The target is the histone acetyltransferase Rv0428c-like SH3 domain-containing protein from Microbacteriaceae.

Target sequence: MSSAAAAAARFVTEAAIGTRVVVRRTIEGGVTDAVGYLRACGPVDCVVETKRGLVTIVLAEIVAAKEVPPPPAPRAPRHPFAD

Starting nanobody, numbered sequentially: DVQLVESGGGLVQAGGSLRLSCAASGFTIRDHVMYWGRQAPGKGREWVSFILSGSTNPAYASSVKGRFTISRDNAKNTLYLQMNNLKPEDTALYYCAKLGTSPDEPLTSWGQGTQVTVSS

Folding the sequences together gives this model.
């Protein structure tokens, strides 16, 4: 596990439940992001509640993670989450 | 191969208790995030509780916290939901599932469900 990936997993394990996060993880063929509220984290996996439902994230697959602000107010145009 | 069979539902008065069971076969529940969901008539599905793989770290929806307890028995490969202080708004079809890791395939298996009806 790289030093950056270790820091990301540590962030997820130390974040308060209910923190809004983005977690980037490896998948077959690349990476993907889960954005939502952290609902649980254990030694092997965590669960994030996204707009599409709950997603299990294996900690060993995390490559980046951070806290994100709440979604913008409804005045915003219909464009995707920006990095 | 993979099967989940829920049981333990029924009619109960408000304030009462029920214990739901979910017998799993074809996979080892210890190795997966397992969860209970419910669907009330005319409403979408909502998650109720889940328990992480390899651990006893449960999580609960705010509407049930303090009243419901999820557990698993790895020797029997069975997931449980103890429901106390039941309210009419808890009336729903309750189902267990293996929670997926892919956003495209979260519903890899679930049982037929067990009906819980709470009368006032």
């Amino acid at each position: 596990m790289s030093s950056a990936a270790a820091a990301a997993a540590r962030f997820v394990t130390e974040a308060a439940i209910g923190t809004r996060v983005v977690v980037r993880r490896t998948i077959e063929g690349g990476v993907t992001d889960a954005v939502g509220y952290l609902r649980a984290c254990g030694p092997v996996d965590c669960v994030v509640e996204t707009k599409r439902g709950l997603v299990t994230i294996v900690l060993a697959e995390i490559v980046a993670a951070k806290e994100v602000p709440p979604p913008p107010a409804p005045r915003a145009p219909r464009h995707p989450f920006a990095d | 191969d993979v099967q989940l069979v829920e049981s333990g539902g029924g009619l109960v008065q408000a304030g009462g208790s029920l214990r739901l069971s979910c017998a799993a076969s074809g996979f080892t529940i210890r190795d997966h995030v397992m969860y209970w969901g419910r669907q009330a008539p005319g409403k979408g599905r909502e998650w109720v509780s889940f328990i992480l793989s390899g651990s006893t770290n449960p999580a609960y929806a705010s509407s049930v916290k303090g009243r419901f307890t999820i557990s698993r028995d790895n020797a029997k490969n069975t997931l449980y939901l103890q429901m106390n202080n039941l309210k009419p708004e808890d009336t729903a079809l309750y189902y267990c599932a293996k929670l997926g890791t892919s956003p495209d395939e979260p519903l890899t298996s679930w049982g037929q469900g067990t009906q819980v009806t709470v009368s006032s």

All structures and effects on binding described here are computed by a model rather than measured.

## Variant 1

The binder's CDR2 receives Gly54→Asn, Asn57→Thr and Pro58→Ala. Of the old residues, Asn57 grazes target Cys41 and Gly42, while the others make no lasting contact.

Predicted binding is stronger than for the starting design, and this variant becomes the baseline. Thr57 only brushes target Cys41, and Asn54 and Ala58 gain no partner, so the contacts do not explain the improvement.

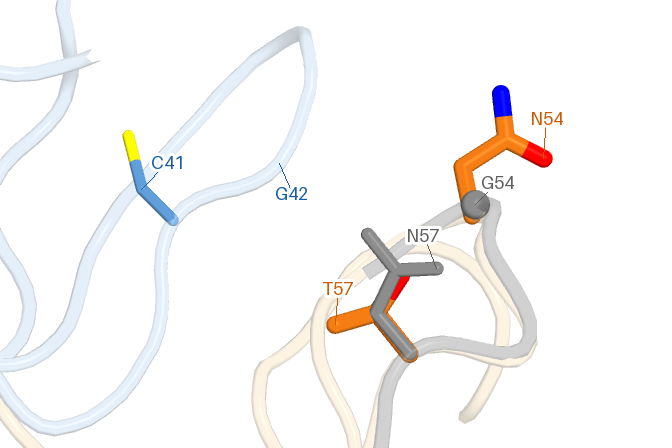
Asn57→Thr and Gly54→Asn near target Cys41 and Gly42, with old side chains gray, new ones orange and target residues blue. Here and below, any dashes link polar atoms that lie close in one sampled model; the text counts only contacts that most of the models share.

## Variant 2

The edits are Phe50→Ile, Ser53→Asn and Asp104→Met. Phe50 rests against target Arg39, Ala40, Val47 and Leu54, Ser53 hydrogen-bonds to target Asp45, and Asp104 forms a salt bridge with target Arg52.

Computed binding goes down sharply, and the baseline stays. The model cannot place this binder reliably. Methionine cannot keep the salt bridge, which may contribute, but three contact points change at once.

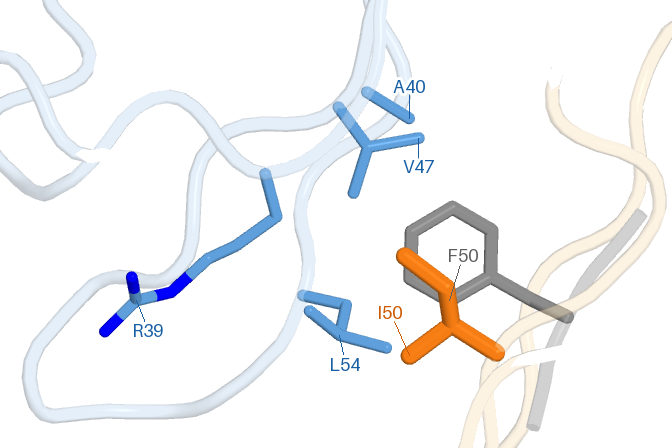
Phe50→Ile with target Arg39, Ala40, Val47 and Leu54.

## Variant 3

This variant combines Val33→Ile, Leu52→Phe, Ser53→Thr and Thr101→Pro. Val33 touches target Val47 and Thr56, Leu52 covers target Ala40 and Cys41, and Ser53 bonds to target Asp45. Thr101 meets target Thr56 and makes a backbone hydrogen bond to target Arg25.

It ranks lower and is set aside. Phe52 spreads onto target Gly42, Asp45, Cys46 and Val47, and Pro101 keeps the backbone bond, but Thr53 loses target Asp45 and Ile33 loses target Val47. The ring's broader coverage apparently does not repay these losses.

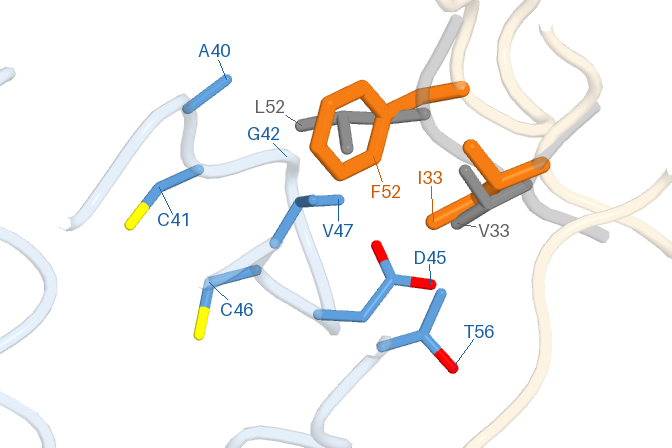
Leu52→Phe and Val33→Ile with target Ala40, Cys41, Asp45, Val47 and Thr56.

## Variant 4

Phe50→Met and Leu52→His alter the two binder side chains that meet target Ala40 and its surroundings. Pro103→Asp replaces a CDR3 residue lying against target Arg52 and Val55.

Predicted binding is much weaker, so the edits are dropped. No dependable complex emerges. One possible cause is that polar histidine and charged aspartate substitute poorly for nonpolar packing residues.

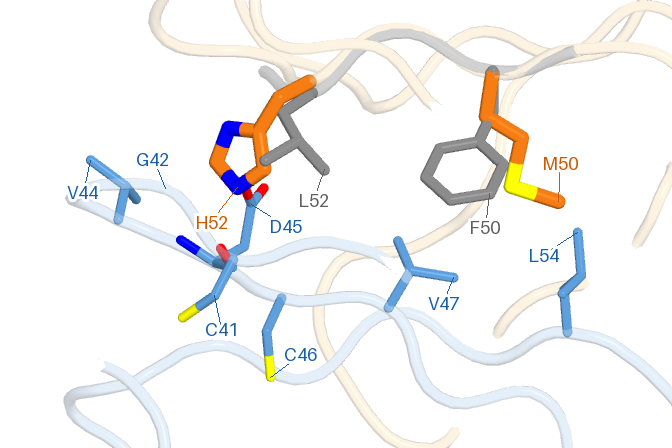
Leu52→His and Phe50→Met, laid onto the baseline pose, near target Cys41, Asp45, Val47 and Leu54.

## Variant 5

Here the edits are Phe50→Val, Asp104→Glu and Thr108→Asn. Phe50 spans target Arg39, Ala40, Val47 and Leu54, Asp104 pairs with target Arg52, and Thr108 has no regular partner.

Computed binding goes up, making this the new baseline. Val50 keeps only target Val47, and Glu104 scarcely reaches target Arg52. However, binder Trp47 gains packing against target Arg39 and Glu49, and binder Leu52 reaches target Val47. Removing the ring may let its neighbors settle closer, although no edit can be credited alone.

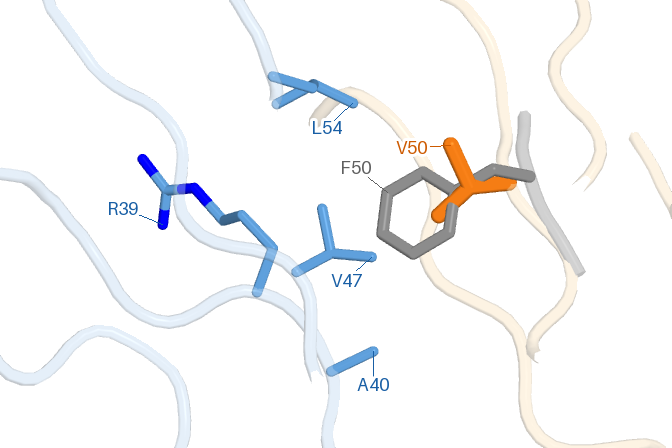
Phe50→Val with target Arg39, Ala40, Val47 and Leu54.

## Variant 6

Val50→Lys, Ser53→Tyr and Thr101→Ser change residues that contact target Val47, Asp45, and both Arg25 and Thr56, respectively.

The variant ranks far lower and is discarded. Its position on the target is uncertain. Lysine plausibly brings a charge onto a nonpolar patch, and tyrosine may be too large to reproduce serine's hydrogen bond.

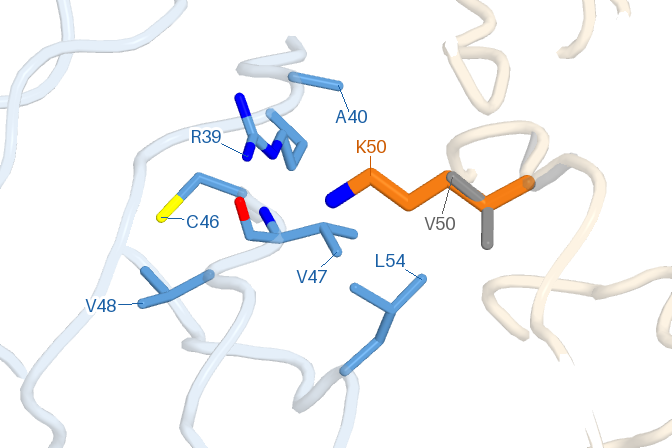
Val50→Lys, laid onto the baseline pose, near target Arg39, Ala40, Val47 and Leu54.

## Variant 7

The binder takes Leu52→Met, Ser53→Arg and Gly100→Thr. Leu52 sits on target Ala40, Cys41 and Val47, Ser53 bonds to target Asp45, and Gly100 pairs backbone to backbone with target Thr56.

These edits are predicted to weaken binding greatly and are not kept. The model finds no convincing arrangement. Although arginine complements aspartate in charge, it may not fit here, and a branched threonine could disturb the backbone pairing.

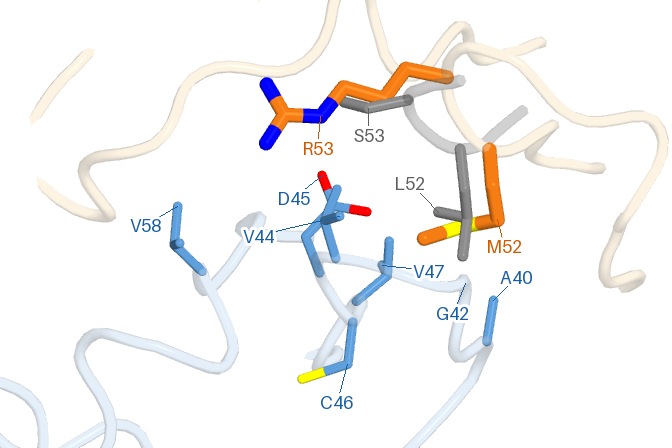
Leu52→Met and Ser53→Arg with target Ala40, Gly42, Asp45 and Val47.

## Variant 8

Ile29→Phe and His32→Tyr in CDR1 accompany Ser102→Thr and Pro106→Leu in CDR3. Neither CDR1 residue consistently touches the target. Pro106 lies against target Val55, which Ser102 only skims.

By the model, this variant is more likely to bind, and it becomes the baseline. Thr102 grazes target Arg25 and Val55, while the other new residues make no stable contact. Elsewhere, binder Val33, Leu52 and Asn54 gain packing on target Val47, Asp45 and Pro43, respectively, as a few other contacts lapse. The benefit may be indirect, arising from loop shape.

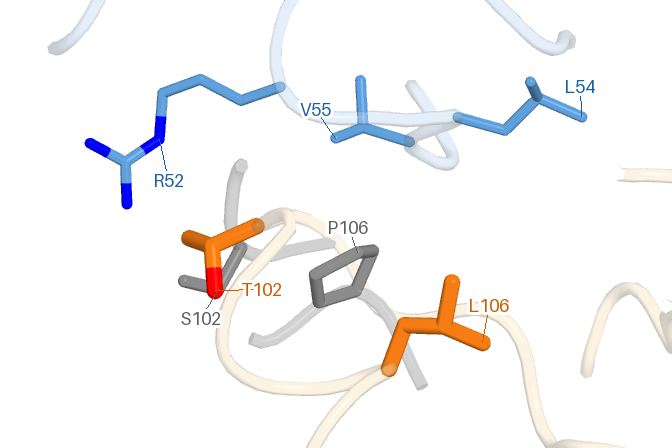
Pro106→Leu and Ser102→Thr near target Arg52, Leu54 and Val55.

## Variant 9

Two reversions, Val50→Phe and Glu104→Asp, join Asn54→Tyr and Leu107→Gly. In the baseline, Val50 lightly touches target Val47 and Leu54, Glu104 now forms a salt bridge with target Arg52, and Asn54 meets target Pro43. Leu107 has no steady partner.

Computed binding goes down steeply, and the baseline holds. Phe50 recovers its former contacts and Tyr54 meets target Val44, but Asp104 hardly reaches target Arg52. Binder Val33, Leu52 and Ser53 each lose a contact with target Asp45, suggesting that the larger rings may unseat this region.

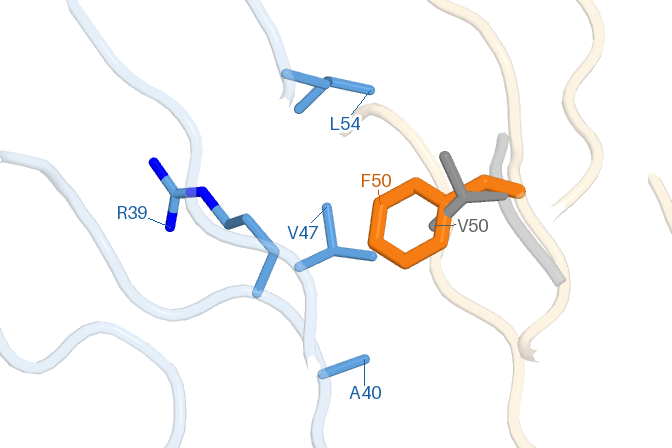
Val50→Phe with target Arg39, Ala40, Val47 and Leu54.

## Variant 10

The edits are Leu52→Asn, Thr57→Ser, Pro103→Ala and Glu104→Arg. Leu52 covers target Ala40, Cys41 and Asp45, with Thr57 at the edge of that patch. Pro103 and Glu104 both engage target Arg52.

Predicted binding is weaker, leaving the baseline in place. The binder docks differently, with Asn52 and Ser57 on target Leu54 and with Ala103 and Arg104 disengaged. Lost nonpolar packing and a positive charge facing target Arg52 could both disfavor the earlier arrangement.

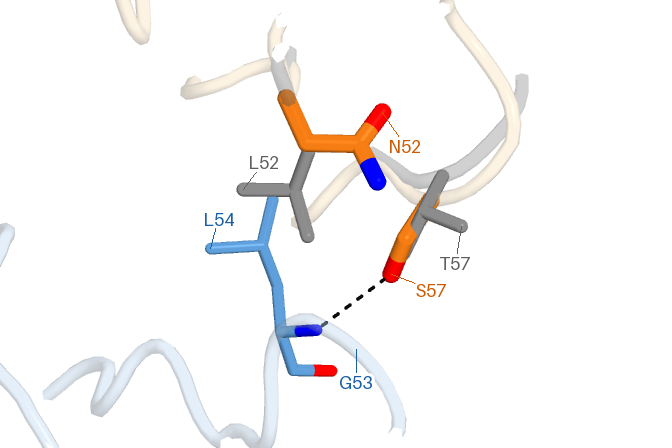
Leu52→Asn and Thr57→Ser near target Gly53 and Leu54, with the old binder laid onto the new pose.

## Variant 11

Leu52→Phe returns, now with Gly100→Met and Thr102→Ser. Leu52 contacts target Ala40, Cys41 and Asp45, Gly100 bonds to the backbone of target Thr56, and Thr102 skims target Arg25 and Val55.

This combination ranks much lower and is dropped. Phe52 again covers more surface, and Met100 still bonds to target Thr56 through its own backbone. Yet the binder shifts, its Val33 leaves target Asp45 and Val47, and its Ser53 loses a backbone bond to target Asp45. Both Phe52 variants disturb binder positions 33 and 53, which hints at crowding.

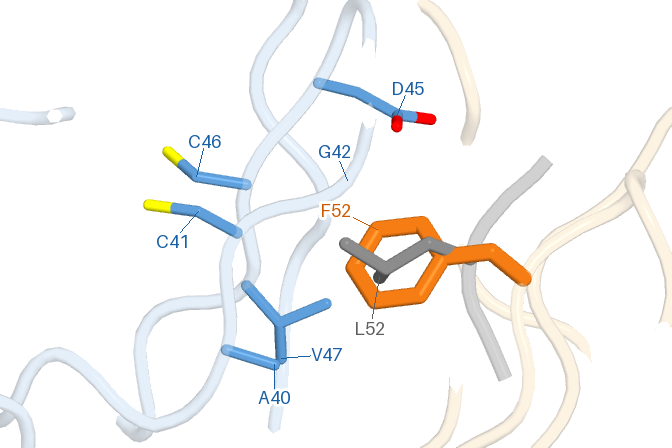
Leu52→Phe with target Ala40, Cys41, Gly42, Asp45, Cys46 and Val47.

## Variant 12

The binder receives Arg30→Gly, Asn54→Gly, Thr56→Ser and Thr57→Asn. Its Arg30 and Thr56 make no persistent contact, Asn54 rests on target Pro43, and Thr57 brushes target Ala40, Cys41 and Gly42.

The model rates this variant less likely to bind, so the baseline stands. Asn57 gains a hydrogen bond to the backbone of target Cys41, but Gly54 loses target Pro43 and binder Leu52 loses target Asp45. The lost packing may outweigh the new bond.

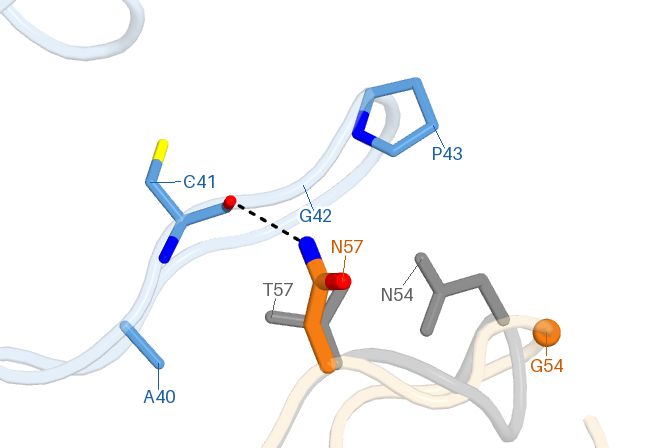
Thr57→Asn and Asn54→Gly with target Ala40, Cys41, Gly42 and Pro43.

## Variant 13

This variant carries Asn54→Gly, Thr101→Ile, Pro103→Ser and Asn108→Thr. Asn54 touches target Pro43, the Thr101 backbone bonds to target Arg25, and Pro103 meets target Arg52 and Val55. Asn108 has no regular partner.

Computed binding goes down, and none of the edits is retained. Ile101 keeps the bond and adds target Ile27, but Ser103 loses target Val55 and Gly54 loses target Pro43. Contacts with target Asp45 also thin out, as in variant 12, so binder Asn54 may help seat CDR2.

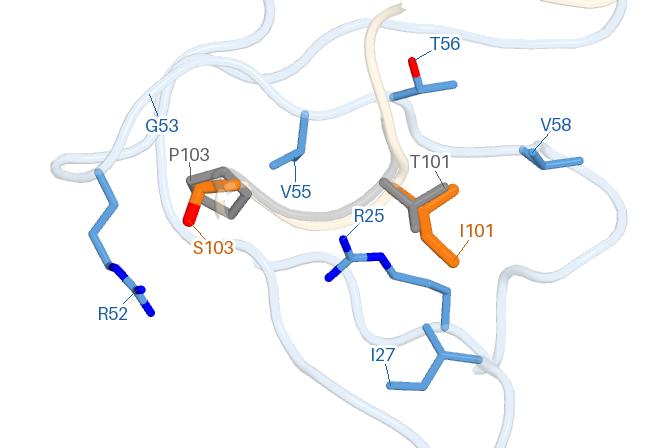
Thr101→Ile and Pro103→Ser with target Arg25, Ile27, Arg52 and Val55.

## Variant 14

Leu52→Tyr, Leu99→Tyr and Glu104→Leu are made together. Leu52 lies on target Ala40, Cys41 and Asp45, and Glu104 pairs with target Arg52. Leu99 nestles against target Val47, Leu54 and Val55 while its backbone bonds to target Thr56.

Predicted binding is far weaker, and the baseline is unchanged. With no trustworthy complex to inspect, crowding by the tyrosines and loss of the charge pair remain plausible guesses.

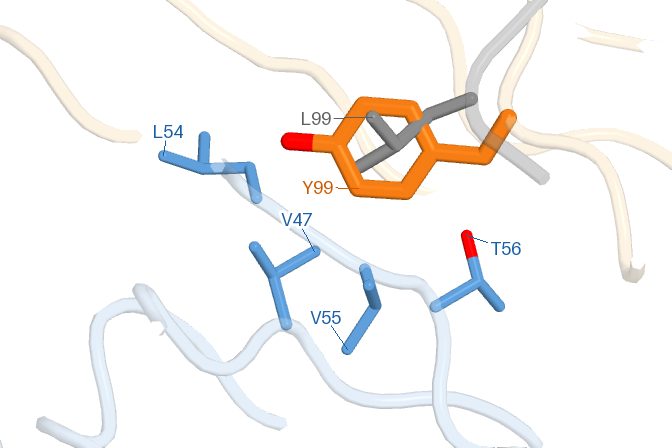
Leu99→Tyr, laid onto the baseline pose, near target Val47, Leu54, Val55 and Thr56.

## Variant 15

The edits are Ser53→Asp, Leu99→Phe and Thr102→Ser. Ser53 bonds to target Asp45 through both side chain and backbone, Leu99 occupies the nonpolar patch around target Val47, and Thr102 grazes target Arg25 and Val55.

The variant ranks far below the baseline and is set aside. The binder relocates, placing Phe99 on target Ile17, Gly18 and Arg39 and leaving Asp53 without a partner. Repulsion from target Asp45 is a likely contributor, perhaps alongside a poor fit of the ring.

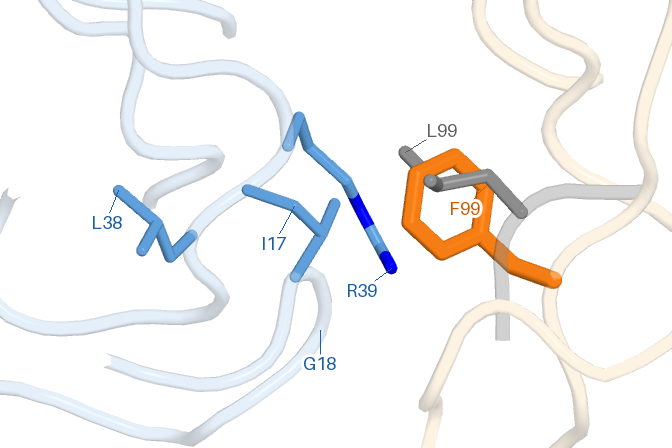
Leu99→Phe near target Ile17, Gly18, Leu38 and Arg39, with the old binder laid onto the new pose.

## Variant 16

Val33→Ile and Leu52→Asp change two residues that both touch target Asp45, while Glu104→Leu replaces the partner of target Arg52.

Together they are predicted to weaken binding substantially and are discarded. In a different docking arrangement, Ile33 meets target Glu49, Asp52 meets target Leu54, and Leu104 makes no lasting contact. Putting an acid beside target Asp45 while removing the salt bridge probably undermines the original fit.

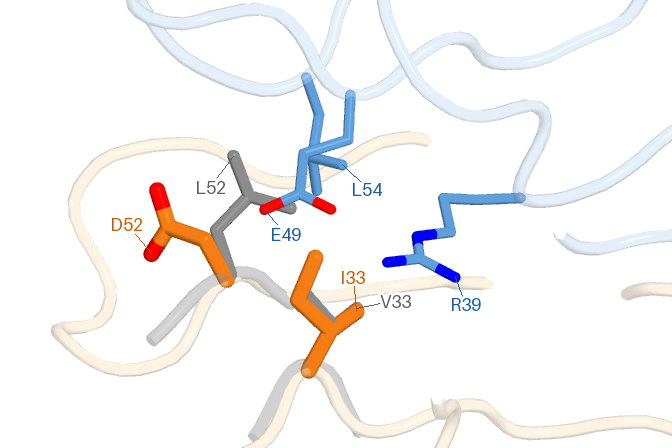
Val33→Ile and Leu52→Asp near target Arg39, Glu49 and Leu54, with the old binder laid onto the new pose.

## Variant 17

The binder takes Thr56→Ser, Pro103→Ser and Glu104→Tyr. Its Thr56 has no steady contact, Pro103 leans on target Arg52 and Val55, and Glu104 pairs with that same arginine.

Computed binding goes down, so the baseline remains. Ser103 keeps target Arg52 but loses target Val55, and Tyr104 finds no partner. The missing salt bridge and reduced packing offer a reasonable explanation.

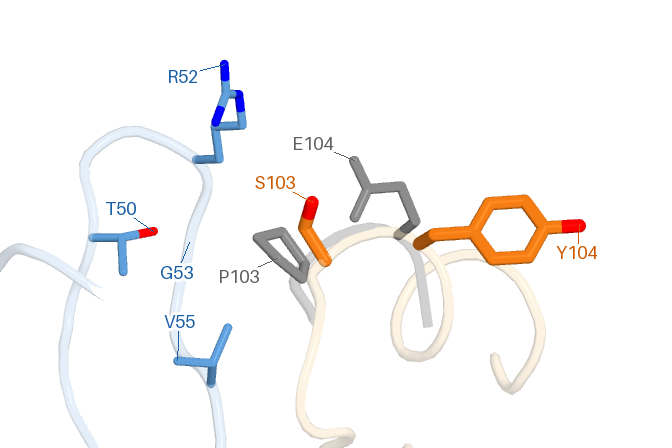
Pro103→Ser and Glu104→Tyr with target Thr50, Arg52, Gly53 and Val55.

## What the target asks of a binder

The best design overall is variant 8, which ranks far higher than the start. It carries Ile29→Phe, His32→Tyr, Phe50→Val, Gly54→Asn, Asn57→Thr, Pro58→Ala, Ser102→Thr, Asp104→Glu, Pro106→Leu and Thr108→Asn.

Final sequence: DVQLVESGGGLVQAGGSLRLSCAASGFTFRDYVMYWGRQAPGKGREWVSVILSNSTTAAYASSVKGRFTISRDNAKNTLYLQMNNLKPEDTALYYCAKLGTTPEELLNSWGQGTQVTVSS

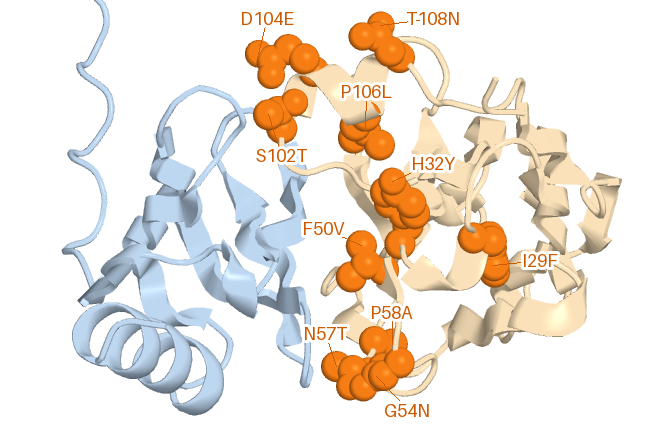
The final complex, with the target pale blue, the binder pale orange and side chains that differ from the start as orange spheres.

The final interface is modelled with confidence, but because edits always come in groups, preferences at single positions are inferences. In the binder's CDR2, the predictions favor compact, nonpolar Val50, aliphatic Leu52 over target Ala40 and Cys41, small polar Ser53 bonded to target Asp45, and Asn54 against target Pro43. Around these, binder Val33 meets target Asp45, Val47 and Thr56. Binder Tyr35 and Trp47, never varied, supply aromatic packing on target Leu54, and the tryptophan also bonds to target Glu49.

In CDR3, the predictions favor aliphatic Leu99 on target Val47, Leu54 and Val55, with Gly100 and Thr101 offering backbone hydrogen bonds to target Thr56 and Arg25, respectively. Target Arg52 is best served by binder Pro103 and an acidic residue at 104.

The predictions argue against aromatic or polar replacements at binder position 52, larger or charged residues at 53, added bulk at 99 and 100, and loss of the negative charge at 104. They favor keeping this core and adjusting the residues around it, since a side chain that covers more of the target can cost its neighbors their contacts.